Designing a nanobody against a bacterial hydrogenase maturation protease

A lysine on a helix marks this site on the target, a bacterial hydrogenase maturation protease. It offers a charged tip for pairing and a long hydrocarbon stem for packing. Nearby lie isoleucines, aspartates and a strand bearing aromatic side chains.

Target sequence: MILTVKSLIKNLNKNKILFYGYGNPGRQDDGLGVFFIDELIKYIKKNRLKNIYFDTNYQLNIEDALEISKYDSVIFIDAAKKIKKSFNFKKIKPLEINFYTTHNMLPENILFLCIKLYDKKPDAYLLTIKGYKWGVNEKPTEKALKNLKNALIYIKKLIKILYK

Starting nanobody: QVQLQESGGGLVQPGGSLRLSCAASGLTFTRNVMSWYRQAPGKERELVATTIYHGSSTQYADSVKGRFTISRDNAKNTVSLQMNSLKPEDTAVYYCNLDNFGRGPPSEYWGQGTQVTVSS

Predicted structure:
Amino acid sequence: MILTVKSLIKNLNKNKILFYGYGNPGRQDDGLGVFFIDELIKYIKKNRLKNIYFDTNYQLNIEDALEISKYDSVIFIDAAKKIKKSFNFKKIKPLEINFYTTHNMLPENILFLCIKLYDKKPDAYLLTIKGYKWGVNEKPTEKALKNLKNALIYIKKLIKILYK
Amino acid sequence: QVQLQESGGGLVQPGGSLRLSCAASGLTFTRNVMSWYRQAPGKERELVATTIYHGSSTQYADSVKGRFTISRDNAKNTVSLQMNSLKPEDTAVYYCNLDNFGRGPPSEYWGQGTQVTVSS
Repeated sequence: MILTVKSLIKNLNKNKILFYGYGNPGRQDDGLGVFFIDELIKYIKKNRLKNIYFDTNYQLNIEDALEISKYDSVIFIDAAKKIKKSFNFKKIKPLEINFYTTHNMLPENILFLCIKLYDKKPDAYLLTIKGYKWGVNEKPTEKALKNLKNALIYIKKLIKILYK
Repeated sequence: QVQLQESGGGLVQPGGSLRLSCAASGLTFTRNVMSWYRQAPGKERELVATTIYHGSSTQYADSVKGRFTISRDNAKNTVSLQMNSLKPEDTAVYYCNLDNFGRGPPSEYWGQGTQVTVSS
């Protein structure tokens, strides 16, 4: 796992990375992607780190294809119910979208559109954080917050390595 | 063009309180981070408090935790810093900072600063 750091993401002294968390913070654990961004922003400002950029939204949109085209790497962050681990981190591949049948865009769809419309191919990754409940106007579950903390520890280590 | 204007600084005795305010004008984006920094004579500018556009997430320097409270009013594009139990060590020029976290090139905006002096 640690061996793949430099093969996954380029050096931040010369490259720009976007962290893009999405989901609904008003629906309990569906907000994990957004809450992750909050915590990472605080870490970055406290440590005065450069070339790291952030975005959040309730869901992914077509306009995101243009936005990610401006970066060398993008990490999408979302909540997931059906993963076994605390979190999962993987490189993604482009996936063509069917505009007539698709209600919600996937990170893979955004990457496809980025390549197709803007001729840019950022290295794209998906960080999924395990969540448990999706209640309206409820606080995140304690288990989900522990998983978020674990994912944050992993990403902080990654960032430190990428600055070397 | 974004412009930041601080107000509320002044002279106060130890143990007293002040409320700083920062108004943002020309703001065309909703995803931002607003912060207060301070710079005492002969020292580097340091982060005092941060608040994030979409909610209750805040961060404080250890030296001000429990004494200072940051809040924002997104309808008015203002951020405030309530400073209680002030100490001589809090004497500094306080700066409002706005950072565009989201779309577009990195953009960071600073106010002109407001002096806070804590002295007998």

All structures here are computed, and the binding verdicts come from those models rather than from measurements. Residues are numbered sequentially along each chain, not by an antibody scheme. Mutations are always in the binder, and each mutant is built on and compared with the baseline, the best design so far.

At the start, that lysine, target K45, pairs with binder D99. The binder's loops CDR1, CDR2 and CDR3 meet target I41 through V33, I52 and F101, respectively.

1. Should S35E+Y53H+F101V be avoided? Binder F101 rests against target I41 and F54, S35 grazes target K45, and binder Y53 has no lasting contact. Prediction: Yes, binding drops sharply. No reliable pose emerges. Valine may be too small to fill the phenyl ring's hydrophobic space, though the other mutations could contribute.

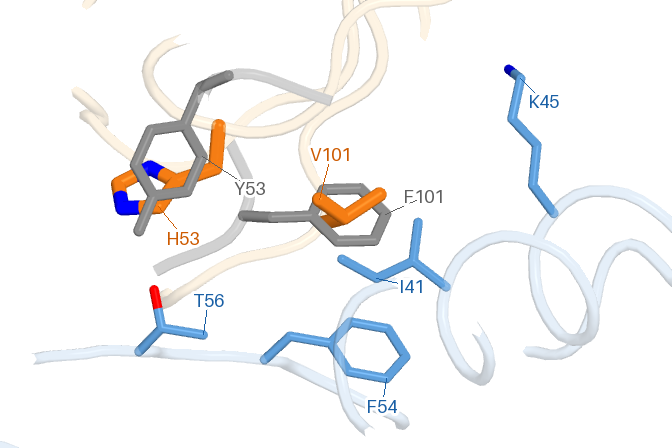
F101V and Y53H near target I41, K45, F54 and T56, with old side chains gray, new ones orange and target residues blue. Only one of the repeated predictions is pictured each time, with dashes for its possible hydrogen bonds; a bond that most other predictions lack is treated as absent in the text.

2. Does R31Y+S35R+T58R+R103Q hold the target more firmly than the baseline does? Binder R31 and R103 form salt bridges with target D55, and R103 also with target D64. Binder S35 and T58 brush target K45 and K42, respectively. Prediction: No, far less firmly. The binder's placement becomes uncertain, plausibly because positive charge is removed beside aspartates and added beside lysines.

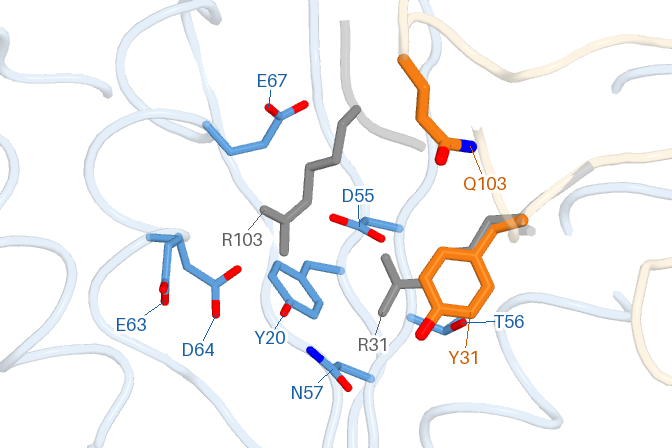
R103Q and R31Y, overlaid on the baseline pose, near target D55, T56, D64 and E67.

3. Is T50S+T58S+D99L+R103L favourable or unfavourable for binding? Binder D99 pairs with target K45, and R103 with target D55 and D64, while both threonines make only glancing contact. Prediction: Strongly unfavourable. The model settles on no dependable arrangement. Leucine cannot form salt bridges, so lost charge pairing in CDR3 is a likely cause.

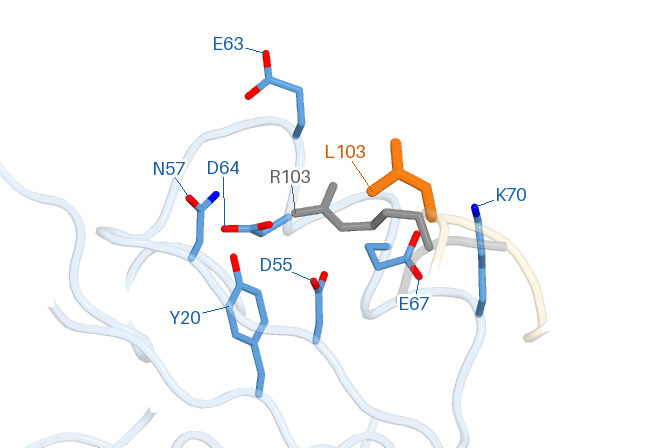
R103L, overlaid on the baseline pose, near target D55, D64 and E67.

4. Should H54G+G55R+P106R be avoided? In CDR2, H54 hydrogen-bonds to target D38 and G55 has no regular partner. In CDR3, P106 lies against target Y53. Prediction: No, it boosts binding greatly. Binder G54 loses contact, but R55 forms a salt bridge with target D38 and a hydrogen bond to target T56. Binder R106 stays against target Y53, framework Y37 reaches target R48 and the K45 backbone, and binder E108 pairs with target K45. A long, charged partner probably suits target D38 better than histidine, although no mutation is tested alone. This mutant becomes the baseline.

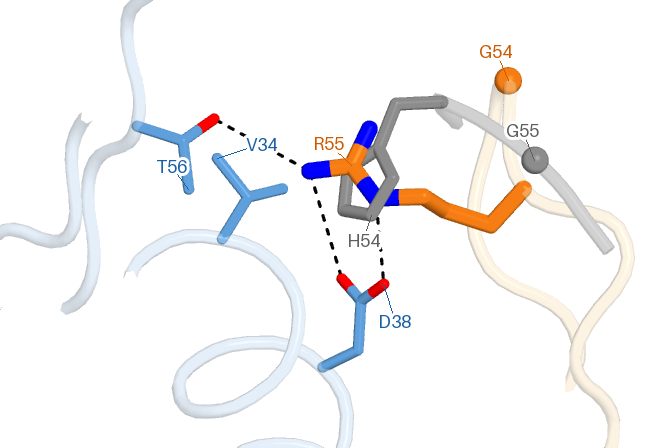
G55R and H54G near target V34, D38 and T56.

5. Does T30R+Y53L+T58E leave the target more firmly bound? Binder T30 and Y53 have no persistent contacts, and T58 only skims target K42. Prediction: No, less firmly. The replacements gain no contacts, and binder R55 loses its hydrogen bond to target T56. The effect may be indirect, since contacts at the mutated positions do not explain it.

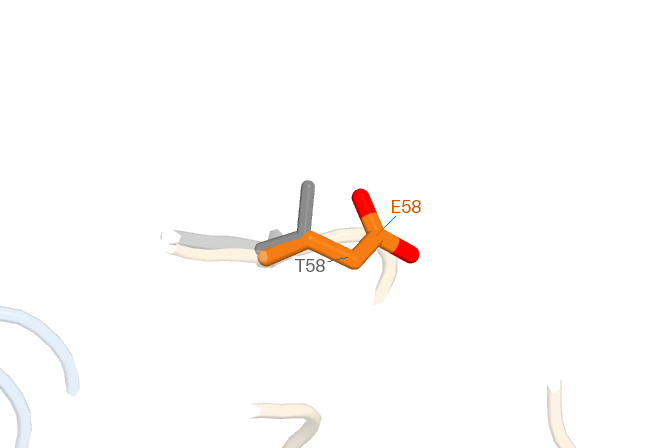
T58E, with no target residue close enough to be drawn.

6. Is R55K+Q59D+G104D favourable or unfavourable? Binder R55 engages target D38 and T56, Q59 hydrogen-bonds to the backbone of target K42, and G104 grazes target E67. Prediction: Very unfavourable for binding. No trustworthy pose remains. The shorter K55 and D59 may miss their partners, while D104 would bring negative charge toward target E67.

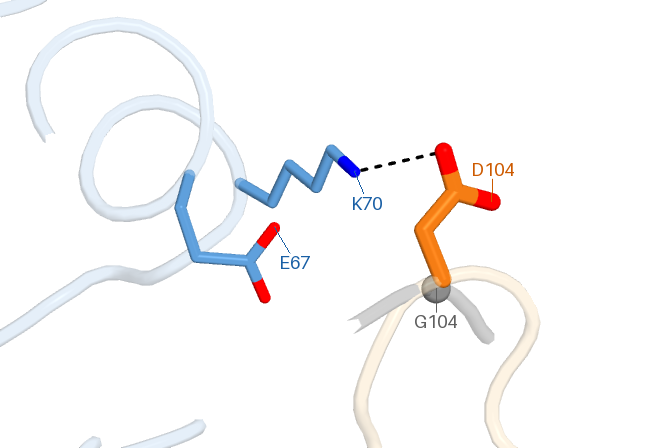
G104D near target E67 and K70.

7. Should R31I+T58S+F101Y+G102Y be avoided? Binder R31 engages target D55 and the T56 backbone, and F101 nestles against target I37, I41 and F54. Binder G102 lightly touches target F54, D55 and E67, as T58 does target K42. Prediction: Yes, binding falls steeply. The complex cannot be placed reliably. The tyrosines may crowd the target strand, and nothing is added to replace the salt bridge from binder R31.

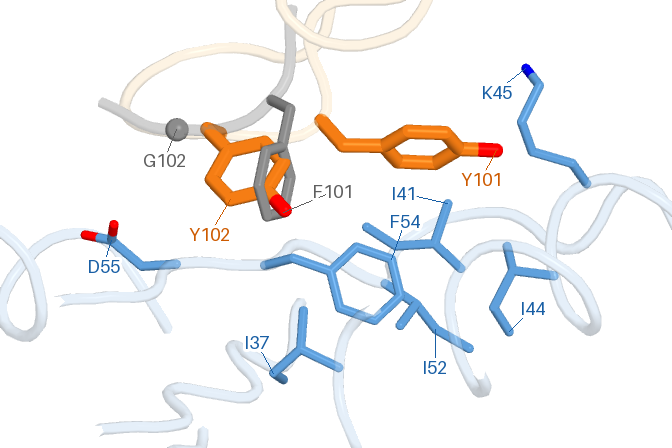
F101Y and G102Y near target I37, I41, F54 and D55.

8. Does R31H+S35Q+G104Q give a firmer hold than the baseline? Binder R31 pairs with target D55, while S35 and G104 brush target K45 and E67, respectively. Prediction: No, a much weaker one. The binding mode is unresolved. Histidine, shorter and mostly neutral, probably cannot keep the salt bridge, and the glutamines may need more room than is available.

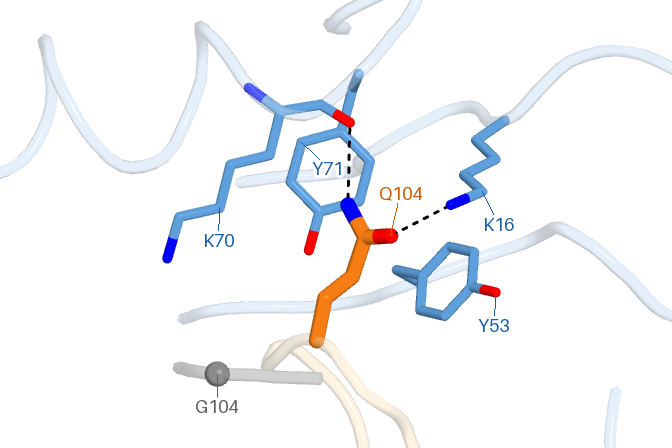
G104Q near target K16, Y53, K70 and Y71.

9. Is I52S+T58D+R106N+E108D favourable or unfavourable for binding? Binder I52 sits against target D38 and I41, and R106 against target Y53. Binder E108 pairs with target K45 and K50, and T58 skims target K42. Prediction: Strongly unfavourable. No convincing pose appears. Serine offers little hydrophobic surface, and the shorter side chains at 106 and 108 may fall short of the target.

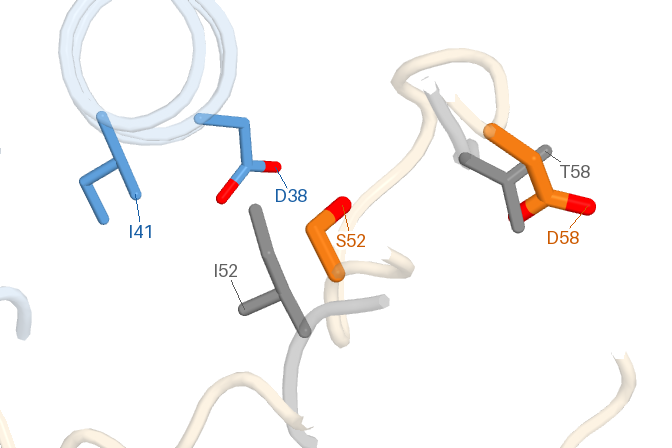
I52S and T58D near target D38 and I41.

10. Should V33L+I52V+F101L+R103K be avoided? Binder V33, I52 and F101 all touch target I41, and R103 pairs with target D55 and D64. Prediction: Yes, binding drops sharply. The binder finds no clear placement. Every mutation keeps its residue hydrophobic or basic as before, which suggests that shape and length matter too.

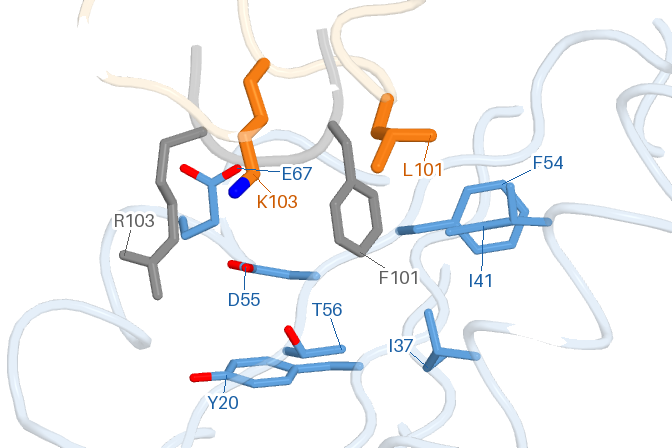
R103K and F101L, overlaid on the baseline pose, near target I41, F54, D55 and E67.

11. Does T50K+R55Y+R103L+G104N bind the target more firmly? Binder R55 pairs with target D38, and R103 with target D55 and D64. Binder T50 and G104 just reach target K45 and E67, respectively. Prediction: No, far less firmly. The modelled complex is too uncertain to show new contacts. Losing both arginines probably leaves acidic groups unpaired, and the new lysine could repel target K45.

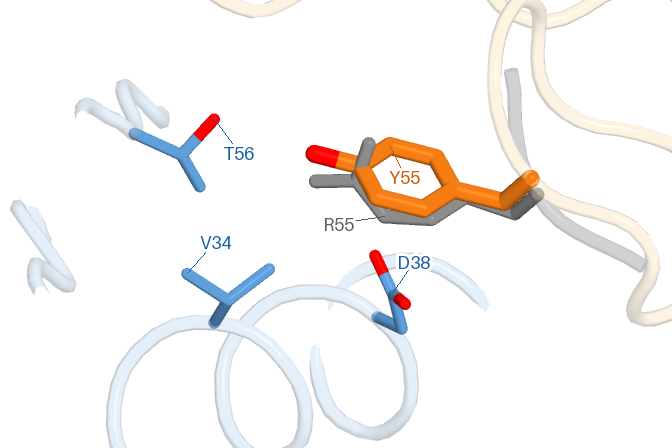
R55Y, overlaid on the baseline pose, near target V34, D38 and T56.

12. Is F29G+T30R+R31I+P105L favourable or unfavourable for binding? Of these binder residues, only R31 has lasting contacts, with target D55 and the T56 backbone. Prediction: Favourable. Binder R30 takes over those interactions, I31 settles against target I41, F54 and D55, and L105 grazes target Y53 and Y71. Binder G29 has no steady partner. Elsewhere, binder R45 meets target R48 and the T58 backbone bonds to target K42, while R103 loses its salt bridge with target D55. T30R and R31I appear separately in poorer mutants (5 and 7), so they may cooperate, one keeping the charge pair while the other adds packing. The accompanying mutations leave this unproven. This mutant becomes the baseline.

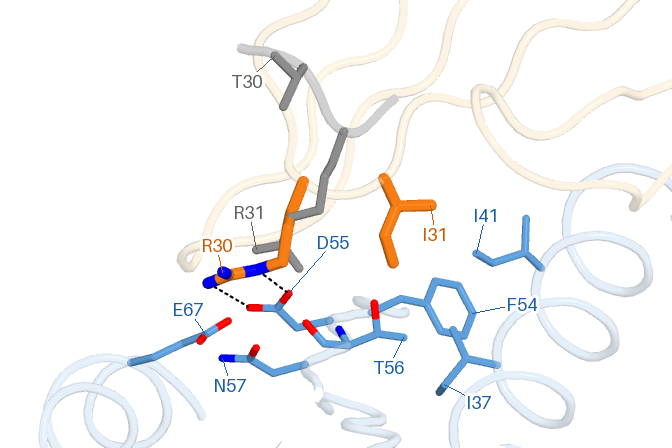
R31I and T30R near target I41, F54, D55 and T56.

13. Should G102L+G104S+E108D be avoided? Binder G102 makes a backbone-to-backbone hydrogen bond with target F54, the G104 backbone bonds to target E67, and E108 pairs with target K45 and K50. Prediction: Yes, binding drops. Binder L102 loses contact, and D108 only brushes target K45. Binder S104 keeps its bond and adds packing against target K70 and Y71, apparently too little to offset the lost strand bond and salt bridges.

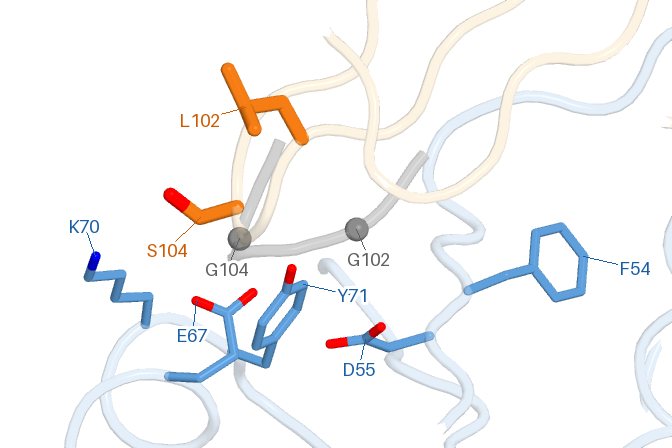
G104S and G102L near target F54, E67, K70 and Y71.

14. Does Q59E+N97W+D99E+F101L hold the target more firmly than the baseline does? Binder Q59 contacts target K42, N97 and D99 engage target K45, and F101 lies against target I44 and F54. Prediction: No, much less firmly. No credible pose results. A bulky tryptophan and a longer acid may disrupt the fit around target K45, while leucine offers less packing surface than phenylalanine.

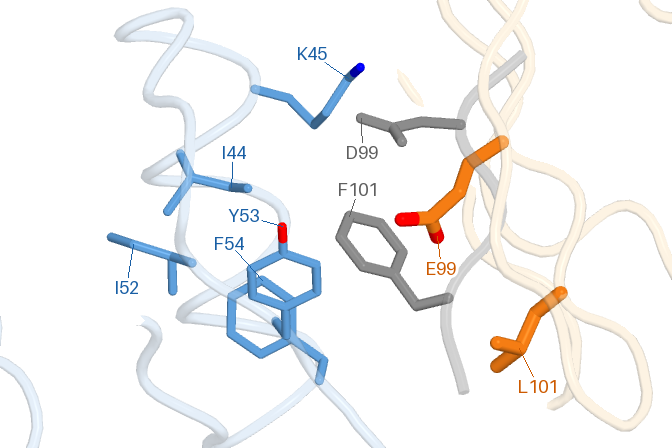
F101L and D99E, overlaid on the baseline pose, near target I44, K45 and F54.

15. Is I52V+R55H+G102N+R103K favourable or unfavourable? Binder I52 touches target D38 and I41, and R55 engages target D38 and T56. The binder backbone bonds to target F54 at G102, and to target D55 and E67 at R103. Prediction: Very unfavourable for binding. The binder's position is left in doubt. Shorter CDR2 side chains may loosen the helix contact, and asparagine may not fit where glycine does.

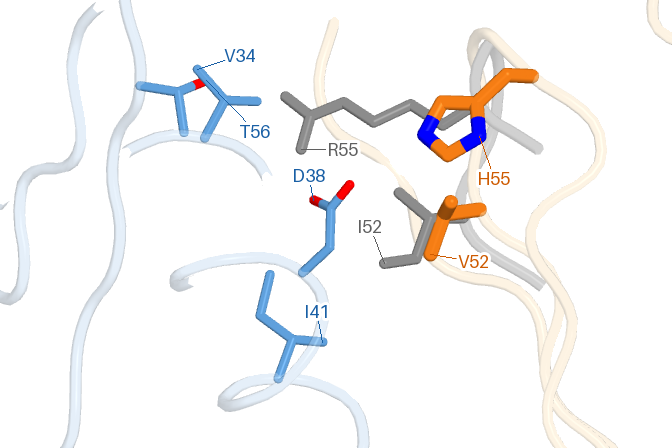
R55H and I52V, overlaid on the baseline pose, near target V34, D38, I41 and T56.

16. Should S56D+T58E+D99L+F101L be avoided? Binder S56 has no regular partner, the T58 backbone bonds to target K42, D99 pairs with target K45, and F101 meets target I44 and F54. Prediction: Yes, binding falls steeply. Binder D56 gains nothing, E58 keeps the backbone bond, and L101 touches target I41 and F54. Binder L99 still lies against target K45 but cannot balance its charge. New hydrogen bonds to that lysine from binder S35 and Y37 seem insufficient compensation, and Y37 also loses its contacts with target R48 and the K45 backbone.

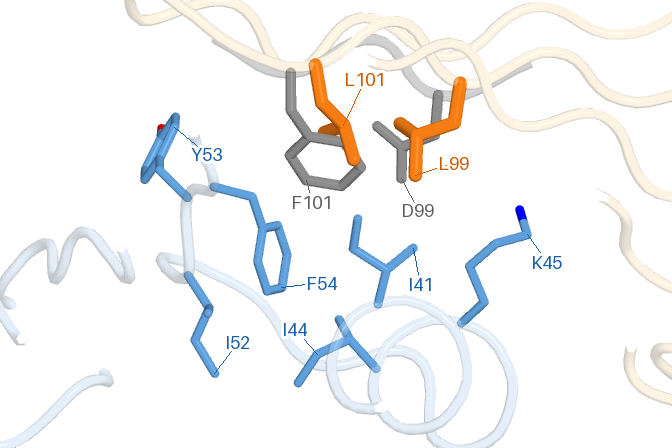
F101L and D99L near target I41, I44, K45 and F54.

17. Does I31F+Q59Y+D99G leave the target more firmly bound? Binder I31 rests on target I41, F54 and D55, Q59 bonds to the backbone of target K42, and D99 pairs with target K45. Prediction: No, far less firmly. Binder F31 and G99 have no lasting contacts, Y59 keeps only its packing on target K42, and R30 releases target D55 and T56. Binder F101 now meets target K45 and R103 reaches target Y20, suggesting that the whole nanobody shifts.

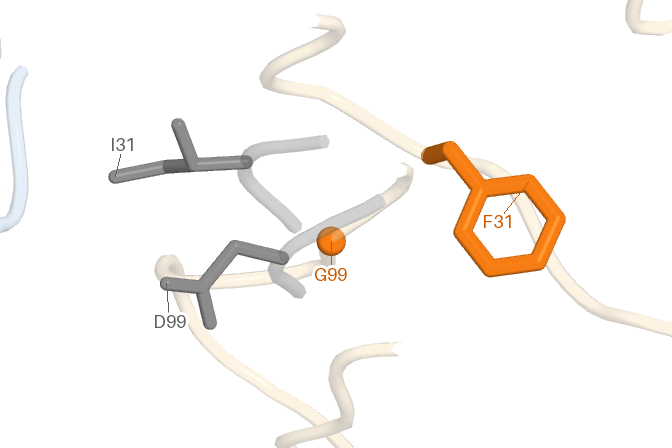
I31F and D99G, with the old binder overlaid on the new pose and no target residue close enough to be drawn.

18. Is R30P+I31E+T58A+Q59R favourable or unfavourable for binding? Binder R30 engages target D55 and T56, I31 covers target I41, F54 and D55, and T58 and Q59 hydrogen-bond to target K42. Prediction: Strongly unfavourable. No dependable complex emerges. Proline cannot supply the salt bridge, and binder E31 and R59 probably face like charges at target D55 and K42, respectively.

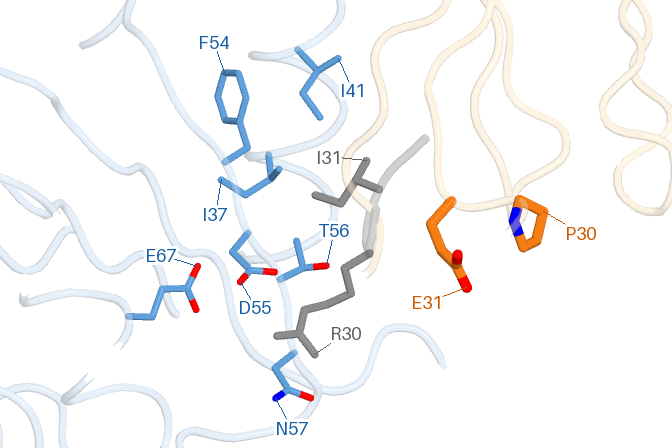
I31E and R30P, overlaid on the baseline pose, near target I41, F54, D55 and T56.

The best design overall is mutant 12, which carries F29G+T30R+R31I+H54G+G55R+P105L+P106R relative to the start. It is predicted to bind far better than the starting nanobody, and its interface is modelled with confidence.

Final nanobody: QVQLQESGGGLVQPGGSLRLSCAASGLTGRINVMSWYRQAPGKERELVATTIYGRSSTQYADSVKGRFTISRDNAKNTVSLQMNSLKPEDTAVYYCNLDNFGRGLRSEYWGQGTQVTVSS

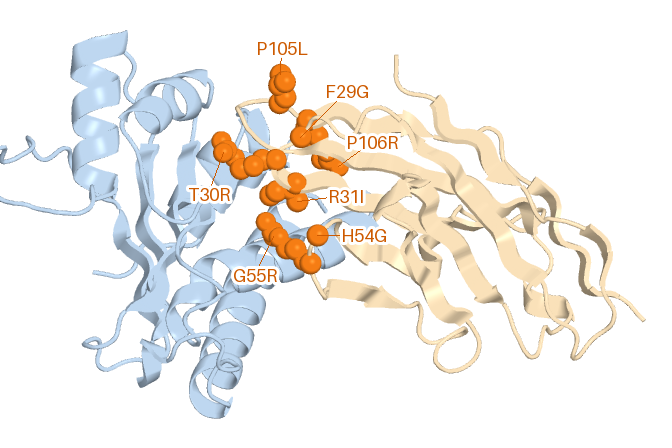
The whole final complex, with the target pale blue, the binder pale orange and side chains that differ from the start as orange spheres.

What does this target want from a binder? Because every mutant combines several mutations, preferences at single positions are inferences. Around target K45, the predictions favour polar and acidic partners: binder N97, D99 and E108, whose glutamate also reaches target K50. Opposite target D55 and D38, they favour arginines at binder positions 30 and 55, respectively, both also hydrogen-bonding to target T56.

For the hydrophobic patch of target I41, I44 and F54, the predictions favour branched side chains at binder I31, V33 and I52, with phenylalanine at 101. They also favour keeping binder G102, R103 and G104, whose backbone bonds to target F54, D55 and E67. Binder S57, T58 and Q59 hold target K42, while Y37 and R106 extend the interface to target R48 and Y53.

The predictions argue against removing a charged partner without replacing it, placing like charges beside target lysines or acids, and enlarging the CDR3 glycines. Even conservative mutations such as I52V, F101L, R103K and E108D deserve caution, since they appear only in mutants expected to bind more weakly.